Engineer: The target is an RNA-binding protein from Bacillota, possibly a single domain of it: MSEKIKLETEFITLGQLLKDEGVIATGGQAKWFLRENSVLVNGSPEDRRGKKLHLGDVVVVGDQTFEIE

The starting binder is an antibody Fv, numbered sequentially along each chain: VH: QVQLVQSGAEVKKPGSSVKVSCKASGGSLSTYGAHWVRQAPGQGLEWMGGIVSLFSAIDYNQRFKGRVTITADESTSTAYMELSSLRSEDTAVYYCARENLTDDNKNGLDYWGQGTLVTVSS VL: DIVMTQTPLSLSVTPGQPASISCRSSQSLLLSDGNNYLHWYLQKPGQSPQLLIYFASNRYSGVPDRFSGSGSGTDFTLKISRVEAEDVGVYYCMQNLDLAYTFGQGTKLEIK

Modelled complex:
């Protein structure tokens, strides 16, 4: 399942994406979630909530895919 | 009002282990971070590790790697810290503390237990 | 690990006078959500630590308004506008931006 995420700024962070899409309830939960859950950014594992996501980036969380546009 | 109530003081011999409990009354720990912080006599605060049961996430200060085990029992709202291979330098007050992870506008270790003195002597 | 450095380590203050405590981190504590993941605690003699300030500048519930926090990034300050006898104890800054969480060394506040 793939969702398209409209970028309204130069970037959003991985932590913000996770919160905006309801994967986590608060930004403070991001570092704990990422410790135990695999997230791929453009096919590479990512565990930093501050990772900047730009136009064209693809994020995979579990069975969900988010395409930044 | 949430209170964190810890198990009582303990006197231990070098080489043994200690397990300290921390029970949350008036609230749940499952969606909060439960943390352990120790303070040796006359010294500052040292973070030992923490657990967030919601994500099955645990982390330890690397200084204690291999000696600290942190667990939680969600049914009793109780967190535990076990420190093994005790040395005299482990004599300290051990605190549990709750991390607020439920509100974007709040943070920090907002509730602390009363502390548990662990004395390690032969 | 993020190193937290407090200055001074000890402070002796006449009642009614201001006090200022500095905390410096080895890395920025400002996240893109606009928050600085820096918190201040007071440990009064014989007591557990208690939260005073979270996110650098927000007073925790029940904390008197003579306490204020400021700063951003790597440089933070806790101020007490008028020190009272009940303010005696050790003040700690702490970061929870990254694991492992780390504290400053503490600043002991005494009344002279």
């Amino acid at each position: 399942m793939s969702e398209k995420i409209k970028l309204e700024t130069e970037f959003i962070t991985l932590g913000q994406l996770l919160k905006d899409e309801g994967v986590i309830a608060t930004g403070g939960q991001a570092k704990w979630f990422l410790r135990e859950n695999s997230v791929l950014v453009n096919g590479s594992p990512e565990d930093r909530r501050g990772k900047k996501l730009h136009l064209g980036d693809v994020v995979v969380v579990g069975d969900q895919t988010f395409e930044i546009e | 009002q949430v209170q964190l109530v810890q198990s009582g003081a303990e006197v231990k011999k070098p080489g043994s282990s200690v397990k300290v409990s921390c029970k949350a009354s008036g609230g749940s720990l499952s969606t909060y971070g439960a943390h352990w912080v120790r303070q040796a006599p006359g010294q500052g605060l040292e973070w030992m590790g923490g657990i967030v049961s919601l994500f099955s996430a645990i982390d330890y200060n690397q200084r204690f790697k291999g000696r600290v085990t942190i667990t939680a029992d969600e049914s009793t709202s109780t967190a535990y810290m076990e420190l093994s291979s005790l040395r005299s330098e482990d004599t300290a007050v051990y605190y549990c503390a709750r991390e607020n992870l439920t509100d974007d506008n709040k943070n920090g270790l907002d509730y602390w237990g009363q502390g548990t003195l662990v004395t390690v002597s032969s | 690990d993020i190193v937290m450095t407090q200055t001074p380590l000890s402070l002796s203050v006449t009642p009614g006078q201001p006090a200022s405590i500095s905390c410096r981190s080895s890395q920025s504590l400002l996240l893109s959500d606009g928050n600085n993941y820096l918190h201040w605690y007071l440990q009064k003699p014989g007591q557990s630590p208690q939260l005073l300030i979270y996110f650098a500048s927000n007073r925790y519930s029940g904390v008197p308004d003579r306490f204020s926090g400021s700063g951003s990034g790597t440089d933070f300050t806790l101020k007490i506008s008028r020190v009272e006898a009940e303010d005696v104890g050790v003040y700690y800054c702490m970061q929870n931006l990254d694991l492992a969480y780390t504290f400053g060394q503490g600043t002991k506040l005494e009344i002279k």

What is the site like?

Analyst: Its helices present Trp32 and Phe33, the small Gly27 and Gly28, and the basic Lys19, Lys31 and Arg35. Loops add Thr13, Thr26, Arg48 and Arg49. All structures and binding changes here are predictions, not measurements.

Engineer: How does the first trial, heavy T102G, fare?

Analyst: It is predicted to be deleterious. Either residue at this CDR-H3 position only grazes target Thr26, but neighbouring heavy Leu101 loses its backbone hydrogen bond to target Gln29, and the light chain gains some contacts while losing another. Glycine may make the loop too flexible. The start remains the running best.

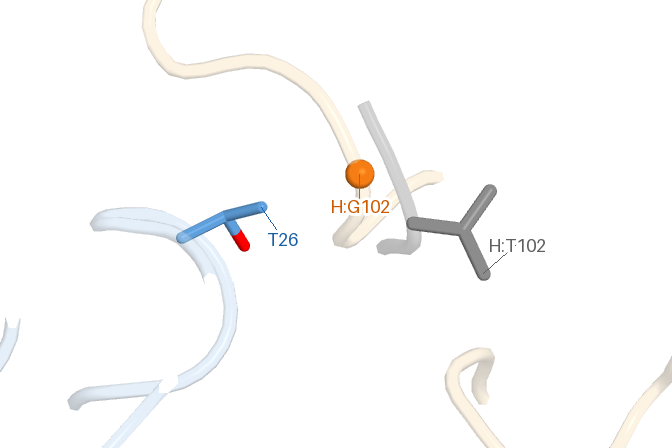
Heavy T102G near target Thr26, with the old side chain gray, the new residue orange and the target blue. The close-ups each come from a single predicted structure, whose polar contacts are dashed; only those that persist from model to model count as bonds in the text.

Engineer: What about heavy D104L with light Y37W?

Analyst: The pair comes out behind in the prediction and is dropped. Heavy Asp104, in CDR-H3, forms a salt bridge with target Lys19 and a hydrogen bond to the Gly27 backbone, and leucine can make neither. In CDR-L1, light Trp37 gains contact with target Gly27, Gly28 and Arg49. The polar losses may outweigh that packing.

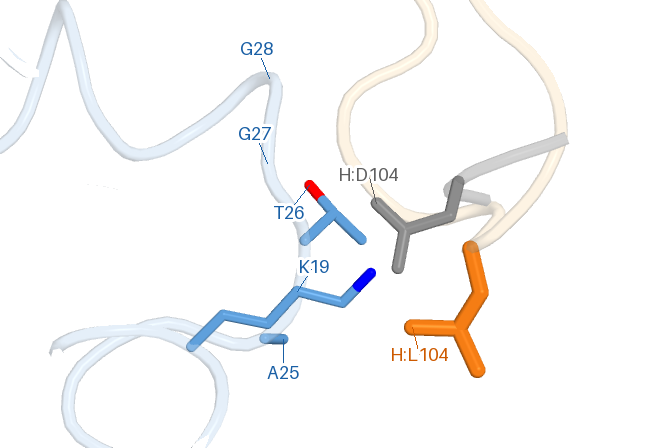
Heavy D104L beside target Lys19, Thr26 and Gly27.

Engineer: And heavy D104Y with light Y37R/L99R?

Analyst: That ranks far worse, and the binder cannot be placed reliably, so there are no new contacts to read. It removes the heavy Asp104 charge and the CDR-L3 leucine lying against target Trp32. Arginines may also be repelled by this basic site, but no single edit can be blamed.

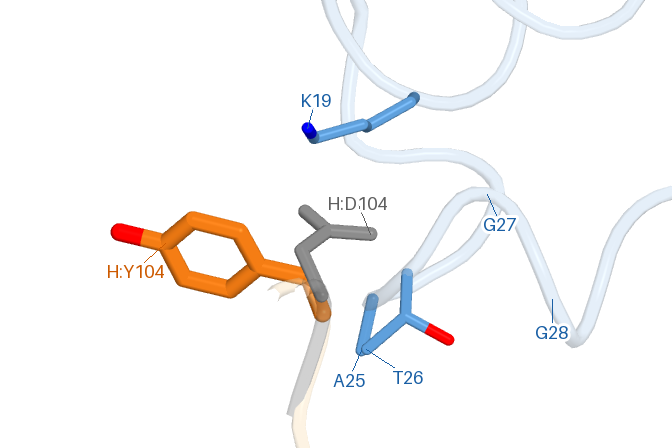
Heavy D104Y with target Lys19, Thr26 and Gly27.

Engineer: What does light L99F do alone?

Analyst: It is predicted to stabilize the complex and becomes the running best. Leucine meets only target Trp32, whereas phenylalanine also reaches Lys31 and Arg35. Its broad ring plausibly suits the indole and the long carbon stems of those basic residues, outweighing heavy Asp59's lost contact with target Trp32.

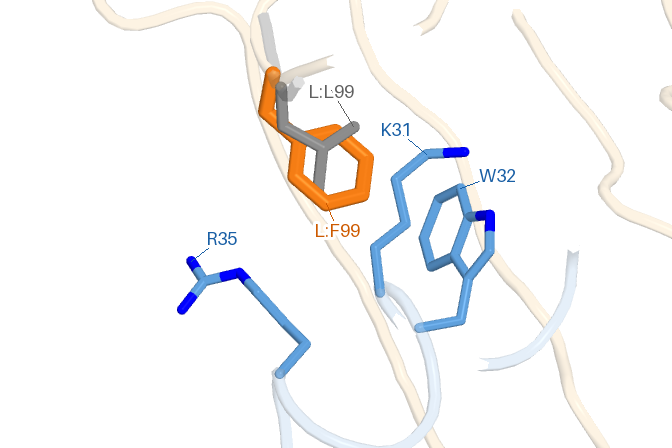
Light L99F among target Lys31, Trp32 and Arg35.

Engineer: On top of that, how does light S32D/Y37W/Y101E do?

Analyst: It is predicted to be neutral and is not kept. In CDR-L1, light Asp32 makes fuller contact with target Thr13, and light Trp37 meets target Gly28 and Arg49. In CDR-L3, light Glu101 replaces tyrosine's hydrogen bond to target Lys31 with a salt bridge, but heavy Glu99 loses its own bridge to that lysine, so this may be just an exchange of partners.

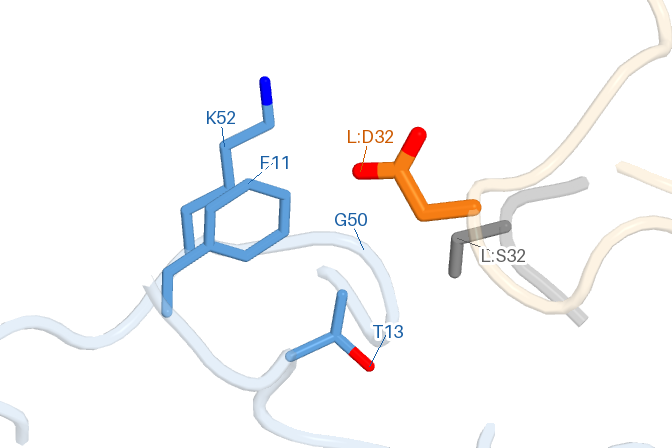
Light S32D near target Phe11, Thr13 and Gly50.

Engineer: How about heavy S56R with light N96Q?

Analyst: The pair ranks far worse, with no dependable model of the complex. Beforehand, heavy Ser56 in CDR-H2 only brushes target Glu36, and light Asn96 in CDR-L3 has a backbone hydrogen bond to target Lys31. Added bulk or positive charge could be responsible, but the contacts cannot settle it.

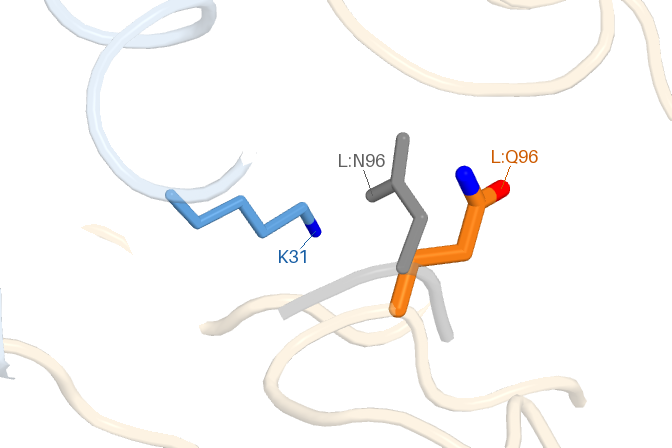
Light N96Q beside target Lys31.

Engineer: What happens with heavy V52A/F55L?

Analyst: It is predicted to destabilize the complex, so the running best still carries only light L99F. Both smaller CDR-H2 residues keep touching target Trp32, but heavy Leu55 no longer reaches target Phe33. Thinner hydrophobic cover over this aromatic patch is a likely cost.

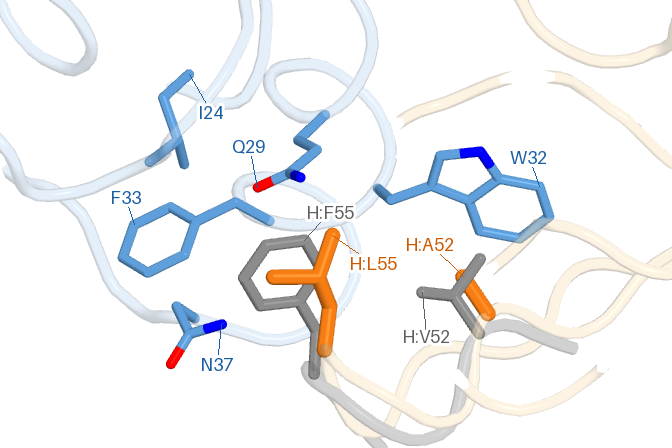
Heavy V52A/F55L with target Gln29, Trp32 and Phe33.

Engineer: And light S32D/Y37W/N96D?

Analyst: This trial comes out ahead in the prediction, and all three edits join the running best. Where serine only skims the surface, light Asp32 hydrogen-bonds to the side chain and backbone of target Thr13 and rests against Gln16. Light Trp37 covers target Gly27, Gly28 and Arg49, where tyrosine has no lasting contact. Light Asp96 keeps the backbone bond to target Lys31 and adds one to Arg49. Extra negative charge probably suits this basic surface, though the trial cannot divide the credit.

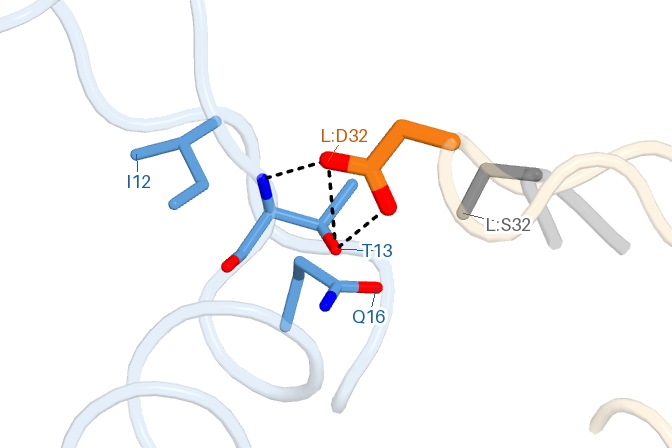
Light S32D beside target Ile12, Thr13 and Gln16.

Engineer: What if light W37Y restores the tyrosine?

Analyst: The reversal ranks worse, so tryptophan stays. Tyrosine touches target Arg49 but misses Gly27 and Gly28. Light Asp32 also loses its bond to the target Thr13 backbone, and light Asp96 its bond to target Arg49. Glycines leave the backbone exposed for a wide, flat ring, and tryptophan lying there may steady the neighbouring contacts too.

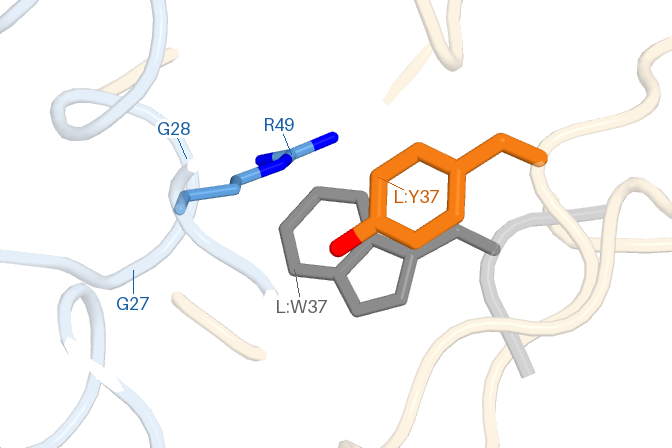
Light W37Y with target Gly27, Gly28 and Arg49.

Engineer: How does light Y60F/Y101E compare?

Analyst: It is predicted to be beneficial and becomes the running best. Light Glu101 again takes over the target Lys31 salt bridge from heavy Glu99. This time heavy Leu54 and Leu101 also settle against target Gln29, and light Asp98 against target Arg48. Light position 60, in CDR-L2, has no persistent target contact either way. Since Y101E also belongs to a neutral combination, the gain may depend on its context or on Y60F.

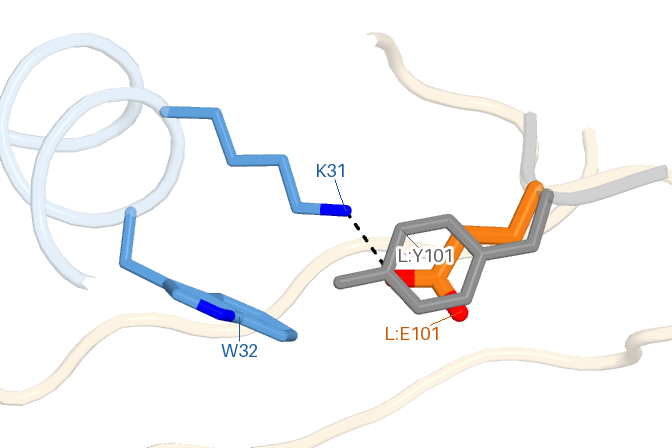
Light Y101E near target Lys31 and Trp32.

Engineer: What comes of heavy F55Q/T102N?

Analyst: It ranks about the same and is not carried forward. Heavy Gln55 gives up phenylalanine's packing against target Gln29, Trp32 and Phe33, and heavy Leu54 loses target Gln29. Heavy Asn102, like threonine, hardly reaches target Thr26. The contacts do not explain why the lost packing costs so little.

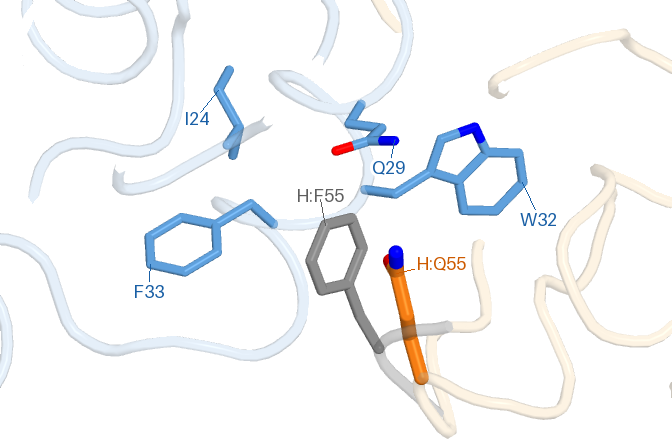
Heavy F55Q with target Gln29, Trp32 and Phe33.

Engineer: And heavy T102A with light L31W/W37Y?

Analyst: That is predicted to be strongly deleterious. In CDR-L1, light Trp31 keeps leucine's contact with target Arg49 and adds Gly50. Light Tyr37 hydrogen-bonds to target Arg49 but uncovers Gly27 and Gly28. Heavy Ala102 stays peripheral, while heavy Leu54 and Leu101 lose their packing against target Gln29, and light Asp32 its bond to the target Thr13 backbone. W37Y is unfavorable alone, so it probably explains part of the drop.

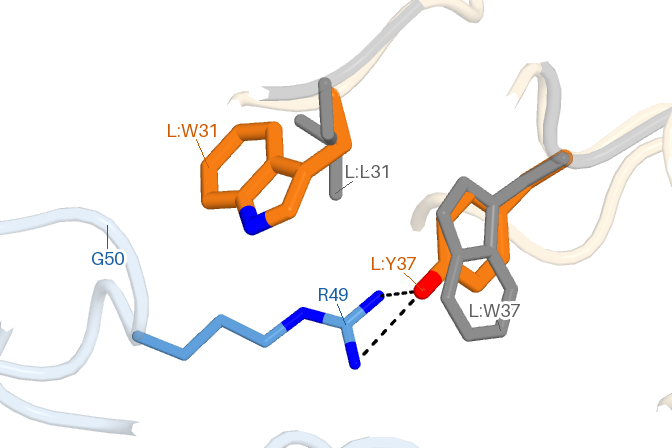
Light L31W/W37Y near target Arg49 and Gly50, with the old binder laid onto the new pose.

Engineer: What does light W37E do?

Analyst: It comes out far behind in the prediction. Glutamate forms a salt bridge with target Arg49 but leaves Gly27 and Gly28, and light Asp98 loses its bridge to target Arg48. Shape seems to matter more here than complementary charge.

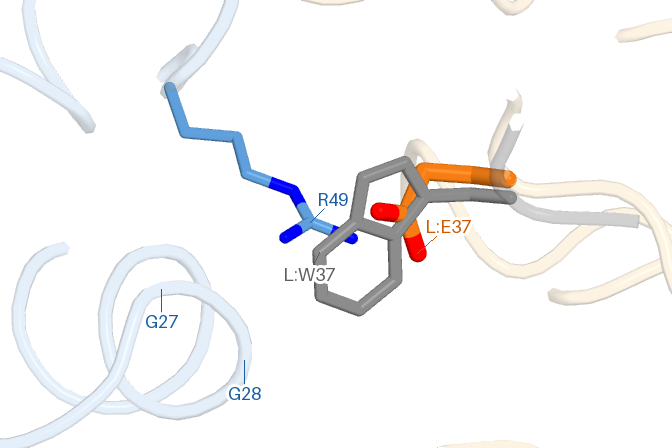
Light W37E with target Gly27, Gly28 and Arg49.

Engineer: How about heavy F55Q/N107D?

Analyst: The prediction is neutral, leaving the running best unchanged. Heavy Gln55 again sheds the aromatic packing, and heavy position 107, in CDR-H3, only skims target Gly28 with either residue. Both F55Q trials suggest the ring is dispensable in this background, though neither isolates the edit.

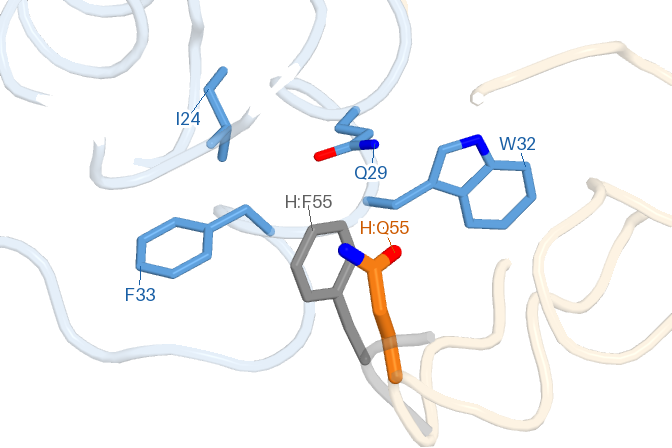
Heavy F55Q near target Ile24, Gln29, Trp32 and Phe33.

Engineer: And heavy V52W/S56Y with light D32Y?

Analyst: It is predicted to destabilize the complex greatly. Heavy Trp52 adds contact with target Gln29, but heavy Phe55 loses target Gln29 and Trp32, which suggests crowding. Heavy Tyr56 stays marginal. Light Tyr32 touches more of the target but forfeits the hydrogen bonds to Thr13, and a new salt bridge from light Asp96 to target Lys31 does not rescue the design.

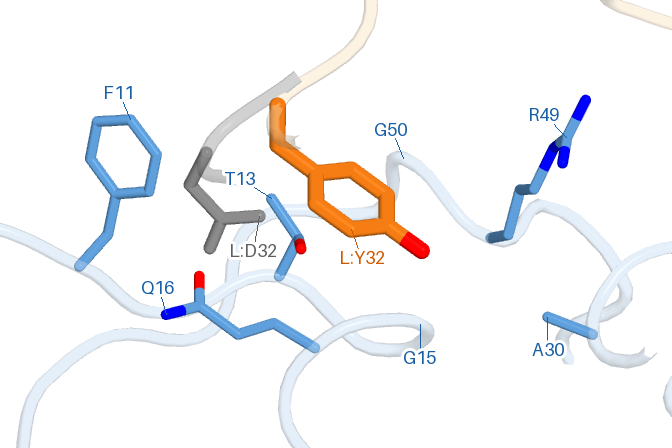
Light D32Y among target Thr13, Gly15, Gln16, Arg49 and Gly50.

Engineer: Which design is best overall?

Analyst: The one with light S32D/Y37W/Y60F/N96D/L99F/Y101E and an unchanged heavy chain, which ranks far better than the start in the prediction: VH: QVQLVQSGAEVKKPGSSVKVSCKASGGSLSTYGAHWVRQAPGQGLEWMGGIVSLFSAIDYNQRFKGRVTITADESTSTAYMELSSLRSEDTAVYYCARENLTDDNKNGLDYWGQGTLVTVSS VL: DIVMTQTPLSLSVTPGQPASISCRSSQSLLLDDGNNWLHWYLQKPGQSPQLLIYFASNRFSGVPDRFSGSGSGTDFTLKISRVEAEDVGVYYCMQDLDFAETFGQGTKLEIK

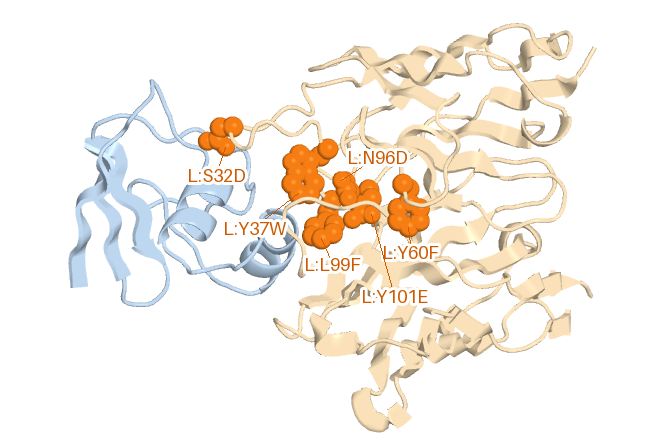
The whole final complex, with the target pale blue, the binder pale orange and side chains that differ from the start as orange spheres.

Engineer: So what does this target want from a binder?

Analyst: The predictions favor broad rings at two positions, each supported by single edits: light Trp37 across target Gly27, Gly28 and Arg49, and light Phe99 against target Lys31 and Trp32. Heavy His35, Val52, Phe55, Ala57 and Leu101 also surround target Trp32, although glutamine appears tolerated at heavy 55.

Around that packing, they favor acids facing basic residues: heavy Asp104 with target Lys19, heavy Asp59 with target Arg35, light Asp98 with target Arg48, and light Glu101 with target Lys31. Light Asp32 supplies hydrogen bonds to target Thr13, and light Asp96 backbone bonds to target Lys31 and Arg49. These preferences rest on modelled contacts and combined edits, so they are less certain.

The predictions disfavor trading light Trp37 for tyrosine or glutamate, even for a new salt bridge, and placing glycine at heavy 102. Combined edits also argue against adding arginines, removing heavy Asp104, shrinking heavy 52 and 55 together, or putting bulky rings at heavy 52 and light 32.